# Minibinder mutations against a beta-ketoacyl synthase N-terminal domain

Target, a beta-ketoacyl synthase N-terminal domain-containing protein from Kribbella sandramycini: MIEVHDLIVLAEGRWPEPGDDVPPGVPGFIGSAFSPLAAAAAGRCLERTPEAAGATGIVLETAGDRDSATQVAELVAAGKRVGPLWFFQSVPNSIAGWIAARWDLRGPVVCVTDGGTDEAALLIGDGDADRVLIVQVEADQAFARIVTAGDEL

Starting binder, 92 residues: MKRYIRIISPELKEAIEFVIEIFKKAKEKTKNEFEKYFFSNNIYQLENKLKRGDEEKAELIKALLKKAKEEYKKGKESFLSIYKLVYALFFQ

This is the structural model for those sequences.
Amino acid sequence: MIEVHDLIVLAEGRWPEPGDDVPPGVPGFIGSAFSPLAAAAAGRCLERTPEAAGATGIVLETAGDRDSATQVAELVAAGKRVGPLWFFQSVPNSIAGWIAARWDLRGPVVCVTDGGTDEAALLIGDGDADRVLIVQVEADQAFARIVTAGDEL
Amino acid sequence: MKRYIRIISPELKEAIEFVIEIFKKAKEKTKNEFEKYFFSNNIYQLENKLKRGDEEKAELIKALLKKAKEEYKKGKESFLSIYKLVYALFFQ
């Protein structure tokens, strides 16, 4: 088990940074800003990371994509059929998969409401990943860090 | 190298395998490239989760799986129960 304070941050990225506006859209993710924010912050972080590909996991730290989930719930309550694209973009692991495919990240995906650093440490300490991209997604911003083990205790 | 092999509960294993099978069939049927991508992505993540073996919410997963199987048997193409199952599988 690696303690949280033993993680090394390899790079960071956020959206917005000064001068930013609306994050770029992500094909197929049209229900909210959640996935575009996550992808924009992750992309910046990964562009700053020389060795991201491989055994890199993703931890999404978020309350979830409430706008997309609400839209799905409203359609269901109205008795309307909800296609697969609405379902998939409303579960947070879907954008993690998009990021993983784009950057060749082949580690596990986990979503948590808090404690994303602790979860990353567990994944690394258990040998499930060499590195973890932690993406914290909020209503109007996202922050990404890619971490690895420092010294084991 | 993985330090531990977690023991997956029978309920969690069954739920993951059920969703994988449905998504494989749905992927074969769709002509929509974004749907194919999302099905493939979820299949990949679920296969990794099956291999990793996670702490489970056995009672919740069992209940969600039962509802999903009932909807599937009725020929429903609604993914609502499957959506809830996927959410429970990935969100701690």
């Amino acid at each position: 088990m690696i303690e949280v304070h033993d993680l090394i941050v390899l790079a960071e990225g956020r959206w917005p940074e000064p001068g930013d506006d609306v994050p770029p859209g992500v094909p197929g993710f049209i229900g909210s800003a959640f996935s575009p924010l996550a992808a924009a912050a992750a992309g910046r972080c990964l562009e700053r990371t020389p060795e991201a590909a491989g055994a890199t996991g993703i931890v999404l730290e978020t309350a979830g994509d409430r706008d997309s989930a609400t839209q799905v719930a409203e359609l269901v309550a109205a008795g309307k059929r909800v296609g697969p694209l609405w379902f998939f973009q409303s579960v947070p692991n879907s954008i993690a998969g998009w990021i993983a495919a784009r950057w060749d990240l082949r580690g596990p995906v986990v979503c948590v409401t808090d404690g994303g650093t602790d979860e990353a440490a567990l994944l690394i300490g258990d040998g499930d990943a060499d590195r973890v991209l932690i993406v914290q997604v909020e209503a109007d911003q996202a922050f990404a860090r890619i971490v690895t083990a420092g010294d084991e205790l | 190298m993985k330090r531990y092999i977690r023991i997956i509960s029978p309920e969690l294993k069954e739920a993951i395998e059920f969703v994988i099978e449905i998504f494989k069939k749905a992927k074969e049927k769709t002509k929509n490239e974004f749907e194919k991508y999302f099905f493939s992505n979820n299949i990949y993540q679920l296969e990794n989760k099956l291999k990793r073996g996670d702490e489970e919410k056995a009672e919740l997963i069992k209940a969600l799986l039962k509802k999903a199987k009932e909807e599937y048997k009725k020929g429903k193409e609604s993914f609502l129960s499957i959506y809830k199952l996927v959410y429970a599988l990935f969100f701690q």

The site on the target included a hydrophobic helical stretch (P84, L85, F87, F88), a helix running through N93, S94 and W98, and a strand from V109 to V112, with R81, D126 and D128 at the margins. The binder faced it mainly with helices 2 and 4 and its C-terminal tail.

All structures and mutation effects described here were computed, not measured. Each mutant was made from, and compared with, the working design, the best binder up to that point.

## F38V and F91K

Binder F38, in helix 2, lay against target G28, F29, L85, F88 and S94, while F91, in the tail, covered target P92 and C111 to T113. The predicted effect was negative, and the starting design was kept. The mutant could not be placed reliably on the target. Shrinking one ring and replacing the other with a charge probably cost hydrophobic contact, though their shares cannot be separated.

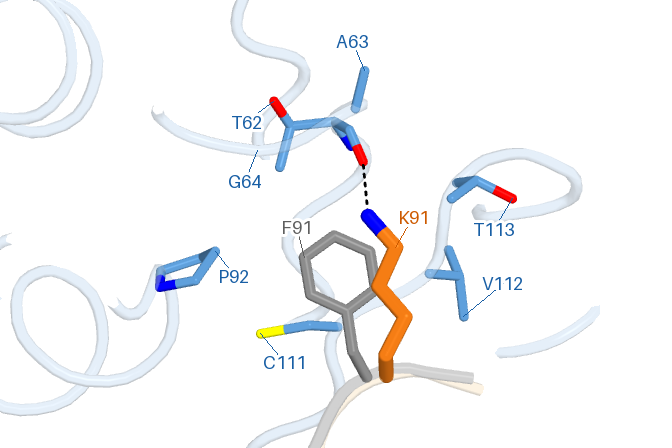
F91K near target P92, C111, V112 and T113, with the old side chain gray, the new one orange and target residues blue. Here and below, any dashes link polar atoms that lie close in one sampled model; the description keeps to bonds found in a majority of the models.

## Y37E

Binder Y37, in helix 2, leaned on target W98 and hydrogen-bonded to the backbone of G97 and W98. Predicted affinity increased, and this became the working design. The glutamate formed a salt bridge with target R102, and binder F79 and V86 gained contact with target F88. Charge pairing and a closer fit nearby may have outweighed the lost ring.

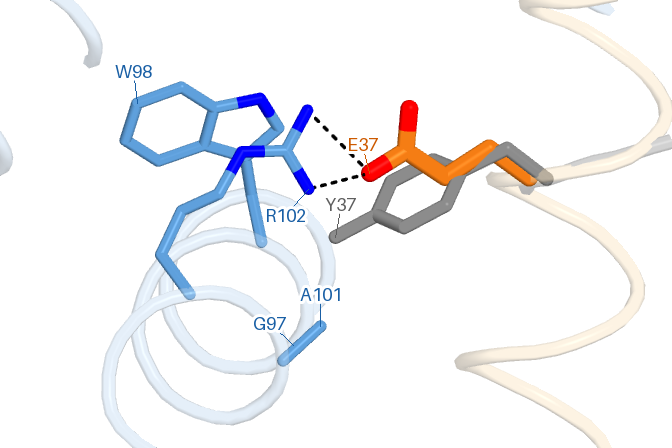
Y37E beside target G97, W98, A101 and R102.

## F34D and Y83F

Binder F34, in helix 2, touched target P27 and G28; Y83, in helix 4, met target F87, S90 and V91. The mutant ranked far worse and was dropped. Its binding mode was uncertain, leaving no contacts to show whether the new charge, the missing hydroxyl or their combination was responsible.

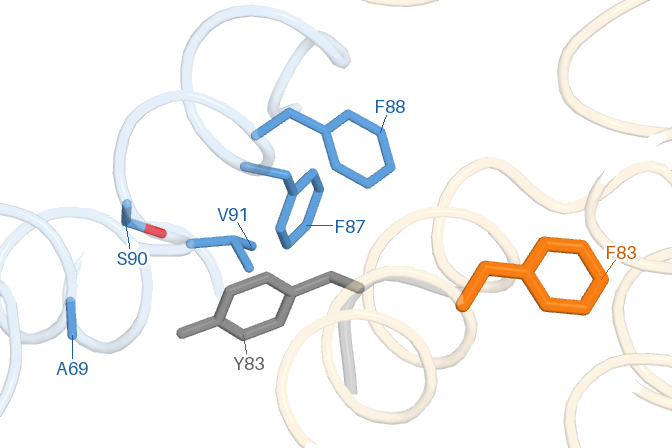
Y83F, overlaid on the earlier design's pose, near target F87, S90 and V91.

## F23I and E77Q

Binder F23, in helix 1, rested against target F88, and loop residue E77 formed a salt bridge with target R81. The pair was predicted to weaken binding and was not kept. Isoleucine still reached F88, but glutamine had no lasting partner, and binder Y44 lost its hydrogen bond to the target R106 backbone. Either the smaller side chain or the lost charge could have mattered.

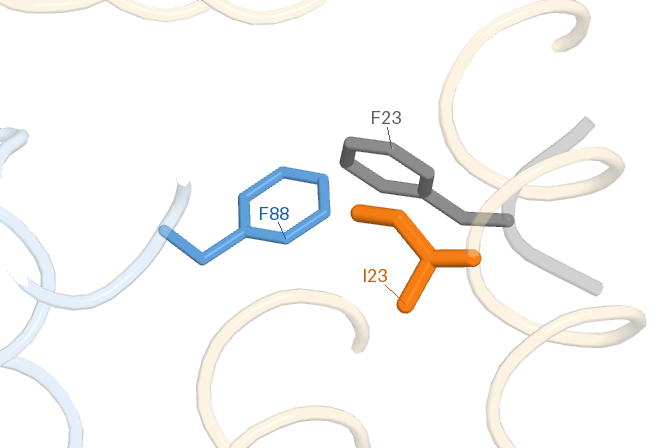
F23I next to target F88.

## F23N, E77Q, Y83A and F90V

Binder F23 touched target F88, E77 paired with target R81, and Y83 met target F87, S90 and V91. F90, in helix 4, lay against target N93 and made a backbone hydrogen bond with C111. Predicted affinity decreased sharply, so the working design stayed. No dependable complex emerged, plausibly because so much aromatic surface was removed at once.

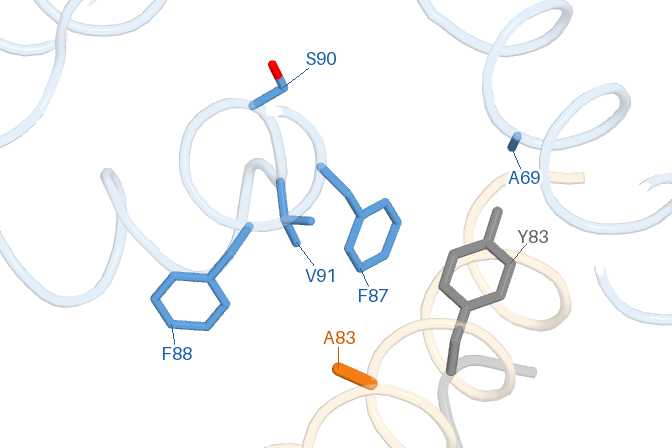
Y83A near target F87, F88, S90 and V91.

## F39Y and L80F

Binder F39, in helix 2, contacted target P84 and F88, and L80, in helix 4, contacted target F87. The mutant ranked about level and was not adopted. F80 additionally reached target V76, but Y39 lost P84, and binder V86 and Y87 lost hydrophobic contacts. Gains and losses may have cancelled.

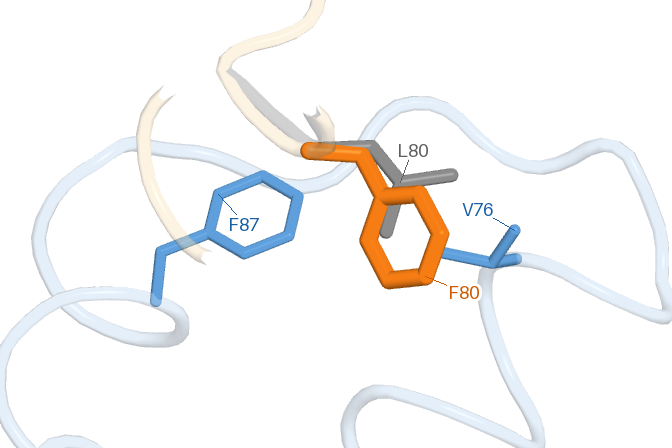
L80F beside target V76 and F87.

## R52F and F79Y

Binder loop residue R52 touched target P108 and formed a salt bridge with D128; F79, in helix 4, sat against target P84, F87 and F88. The predicted effect was positive, and both mutations were carried forward. F52 lay across target G107, P108 and D128, while Y79 kept its partners and added G83. Binder R3 also gained a salt bridge with target D130. Rings may suit these exposed glycine and proline surfaces, but neither mutation was tested alone.

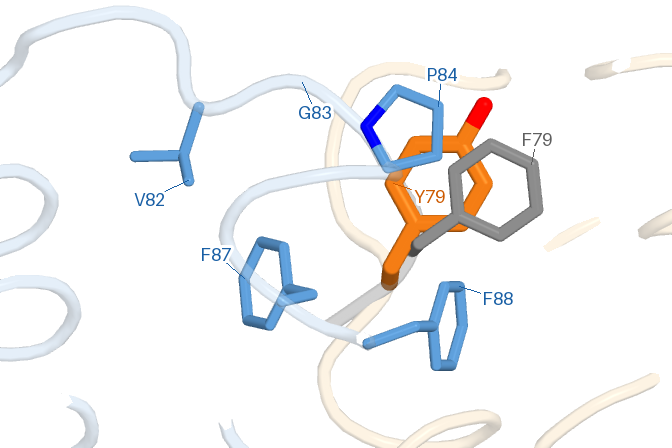
F79Y against target G83, P84, F87 and F88.

## K29Q, N42P, F52Y and Q92E

Binder K29, in helix 1, sat near the like-charged target R81, and N42, in helix 2, hydrogen-bonded to target S94. F52 covered target G107, P108 and D128; terminal Q92 touched target V110 and V112 and bonded to C111 through the backbone. This mutant ranked far worse and was discarded. Its position on the target was unresolved. Proline may have distorted helix 2, and E92 may have been repelled by target E119, but neither cause was isolated.

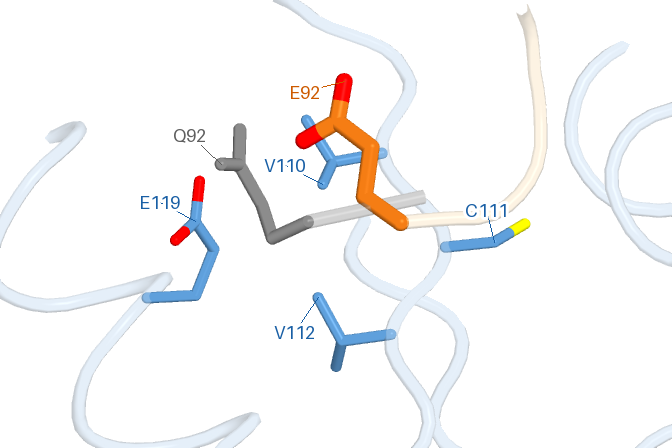
Q92E near target V110, C111, V112 and E119.

## Y44F

Binder Y44, in helix 2, rested on target A100 and A101. Predicted affinity was essentially unchanged, and tyrosine stayed. Phenylalanine only grazed target A100, L105 and R106, suggesting that the hydroxyl and the ring's exact seating mattered little in this design.

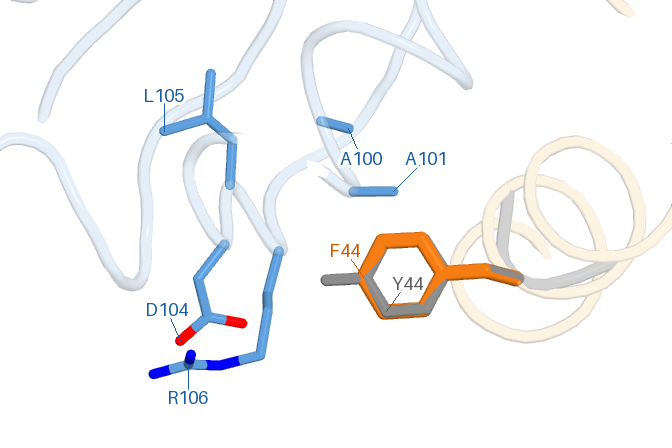
Y44F near target A100, A101, L105 and R106.

## K49Q and Y83M

Binder K49, in helix 2, just brushed target V109, and Y83 now contacted target F87 and V91. The pair was predicted to strengthen binding and entered the working design. Q49 hydrogen-bonded to the V109 backbone and M83 retained both hydrophobic partners, although binder N48 lost its bonds to the target R106 and G107 backbone. An amide suits an exposed strand edge, and flexible methionine can fit between nonpolar side chains, so either could have helped.

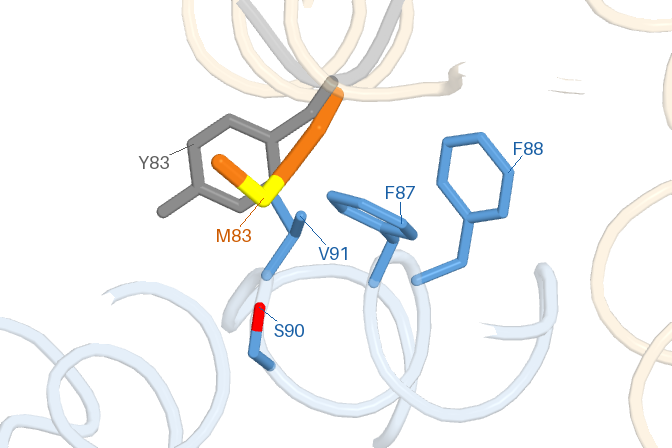
Y83M beside target F87, S90 and V91.

## Y4R and Q49F

Binder Y4, in the N-terminal loop, touched target M1, and Q49 held the target V109 backbone. The predicted effect was strongly negative, and neither mutation was kept. The model found no convincing arrangement for the complex. Phenylalanine cannot supply glutamine's side-chain hydrogen bond, but the substitution at position 4 could also have contributed.

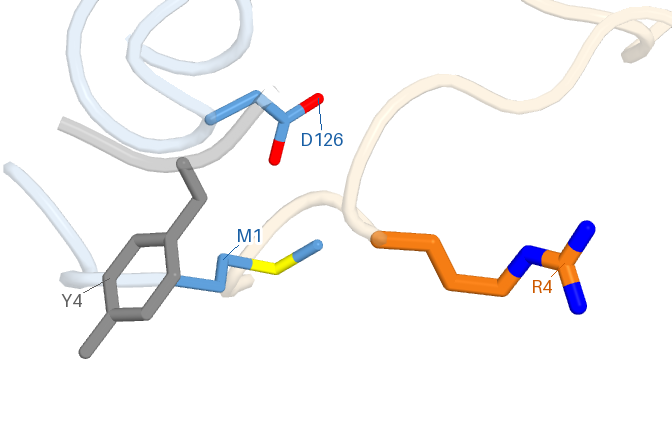
Y4R, overlaid on the earlier design's pose, near target M1 and D126.

## Q92R

Binder Q92 lay along target V110 and V112, with its backbone bonded to C111. The predicted effect was neutral, so glutamine remained. Arginine kept the backbone bond and V110, lost V112, and formed a salt bridge with target E119. An exposed charge pair at a chain end may offer little advantage over hydration.

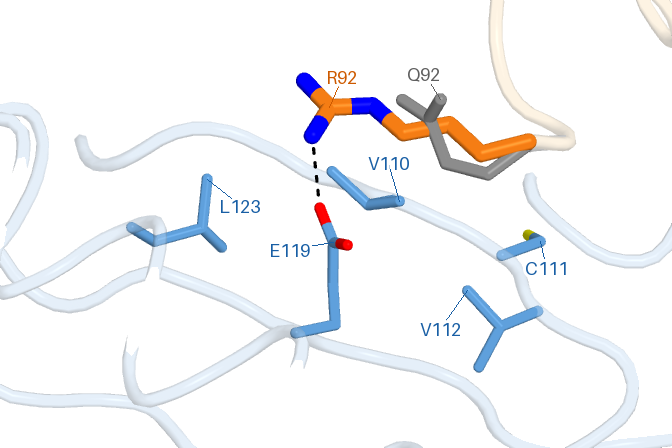
Q92R near target V110, C111, V112 and E119.

## R3E, Y4F, E37W and Y79W

Binder R3, in the N-terminal loop, engaged target G127 and D130, and Y4 touched target M1. E37 now only skimmed target W98, while Y79 lay against target P84, F87 and F88. Predicted affinity decreased greatly, and the mutant was set aside. W37 contacted W98 and W79 kept the same partners, but E3 and F4 made no persistent contact. Reversing a charge beside the target's aspartates is one plausible cause; crowding by the tryptophans is another.

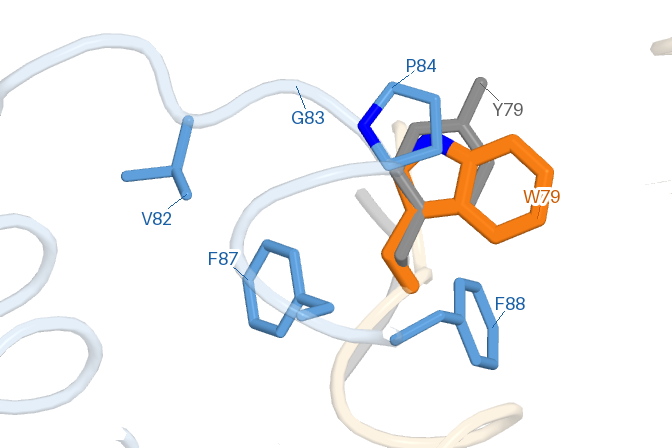
Y79W against target P84, F87 and F88.

## Y4R

Binder Y4, in contact with target M1, was here replaced alone. The mutant ranked worse, and tyrosine was retained. R4 formed a salt bridge with target E119, but the binder moved, and its N42 and Q45 lost hydrogen bonds to target S94 and N93. The new pairing apparently did not repay those losses. The larger drop with Y4R and Q49F together suggests that Q49F added a penalty of its own.

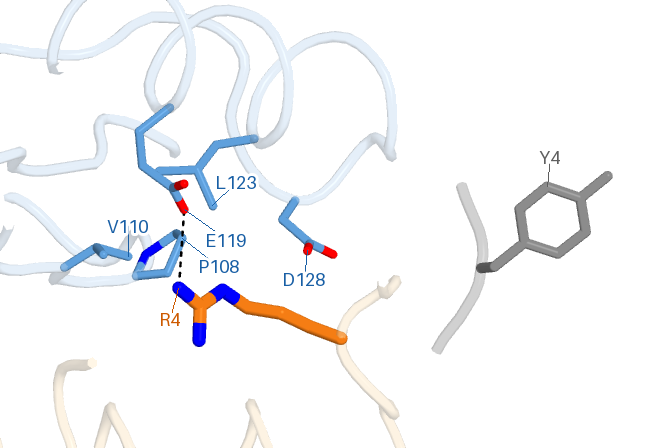
Y4R, with the old binder overlaid on the new pose, near target V110, E119 and D128.

## F34D, N41S, E77N and Y87D

In binder helix 2, F34 touched target P27, and N41 touched target W98 and A101. E77 by now only grazed target R81 and V82, and Y87, in helix 4, met target V91 and P92. Predicted affinity increased, and all four mutations were carried forward.

D34, S41 and D87 still reached P27, W98 and V91 respectively, and N77 remained marginal. Binder E37 gained a hydrogen bond to target W98, and F38 regained target G28. Smaller side chains may have let helix 2 settle closer, though no single mutation can be credited. F34D was therefore tolerable here, hinting that its earlier poor showing depended on Y83F or the surrounding sequence.

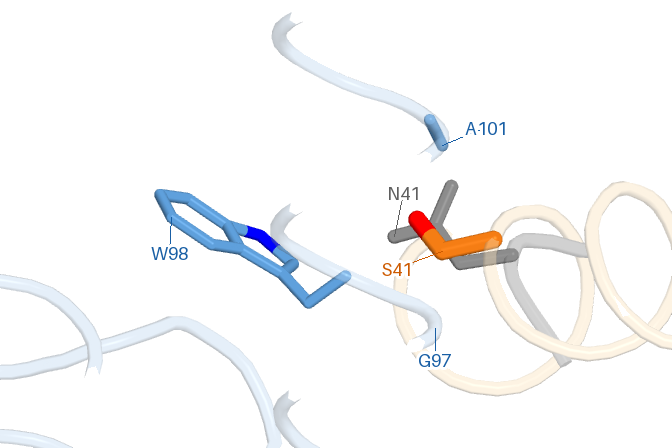
N41S beside target G97, W98 and A101.

## Y4W and F90W

Binder Y4 contacted target M1 and D126; F90 lay against target N93 and V109, its backbone bonded to C111. The pair was predicted to weaken binding greatly and was dropped. W4 scarcely reached D126, W90 kept the backbone bond but lost V109, and binder M83 and F91 lost target V91 and V112. The larger rings may have disturbed the fit along the strand.

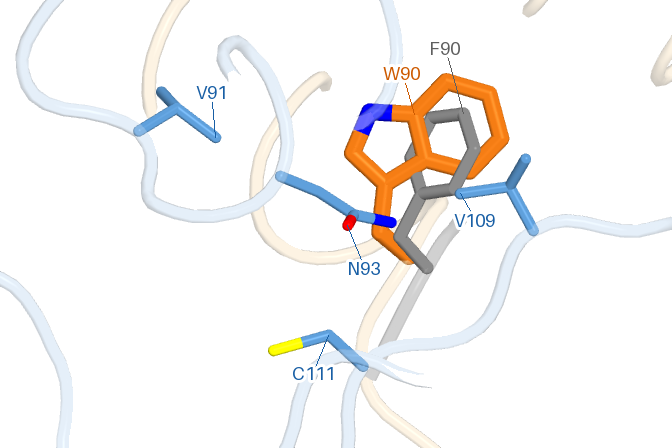
F90W near target V91, N93, V109 and C111.

## What the predictions favor at this site

The best design overall: MKRYIRIISPELKEAIEFVIEIFKKAKEKTKNEDEKEFFSSNIYQLENQLKFGDEEKAELIKALLKKAKEEYKKGKNSYLSIMKLVDALFFQ

It carried F34D, Y37E, N41S, K49Q, R52F, E77N, F79Y, Y83M and Y87D, ranked far better than the start, and had a confidently predicted interface.

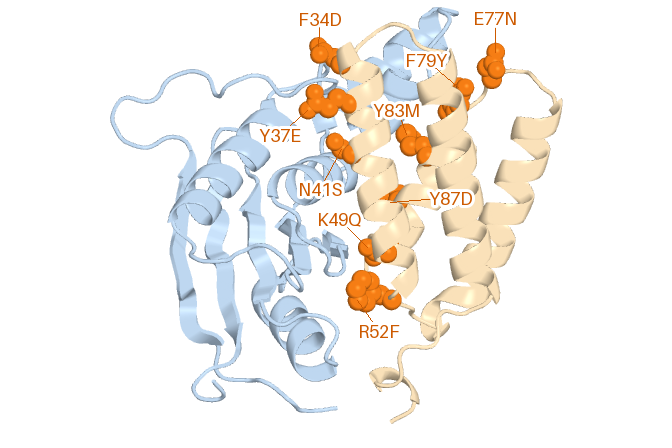
The final complex, with the target pale blue, the binder pale orange and side chains that differ from the start as orange spheres.

The predictions favor hydrophobic cover for the target's P84 to V91 stretch, supplied by binder F23, F38, Y79, L80 and M83. Along the target strand, they favor phenylalanines at binder positions 90 and 91, backbone pairing with target C111, an amide at 49 for the target V109 backbone, and a ring at 52 over target P108. These preferences rest largely on contacts and combined mutations.

Polar side chains suited binder positions 34, 37, 41 and 87. Glutamate at 37 was the only improvement isolated, although in the final model it bonded to target W98 instead of R102. Tyrosine was preferred at position 4, while 44 and 92 tolerated the single substitutions tried.

The predictions discourage stripping several central aromatics, and give no support to proline within helix 2 or added tryptophans, each tested only in combination. A new salt bridge was not enough in itself: reaching target E119 was neutral from binder position 92 and unfavorable from position 4.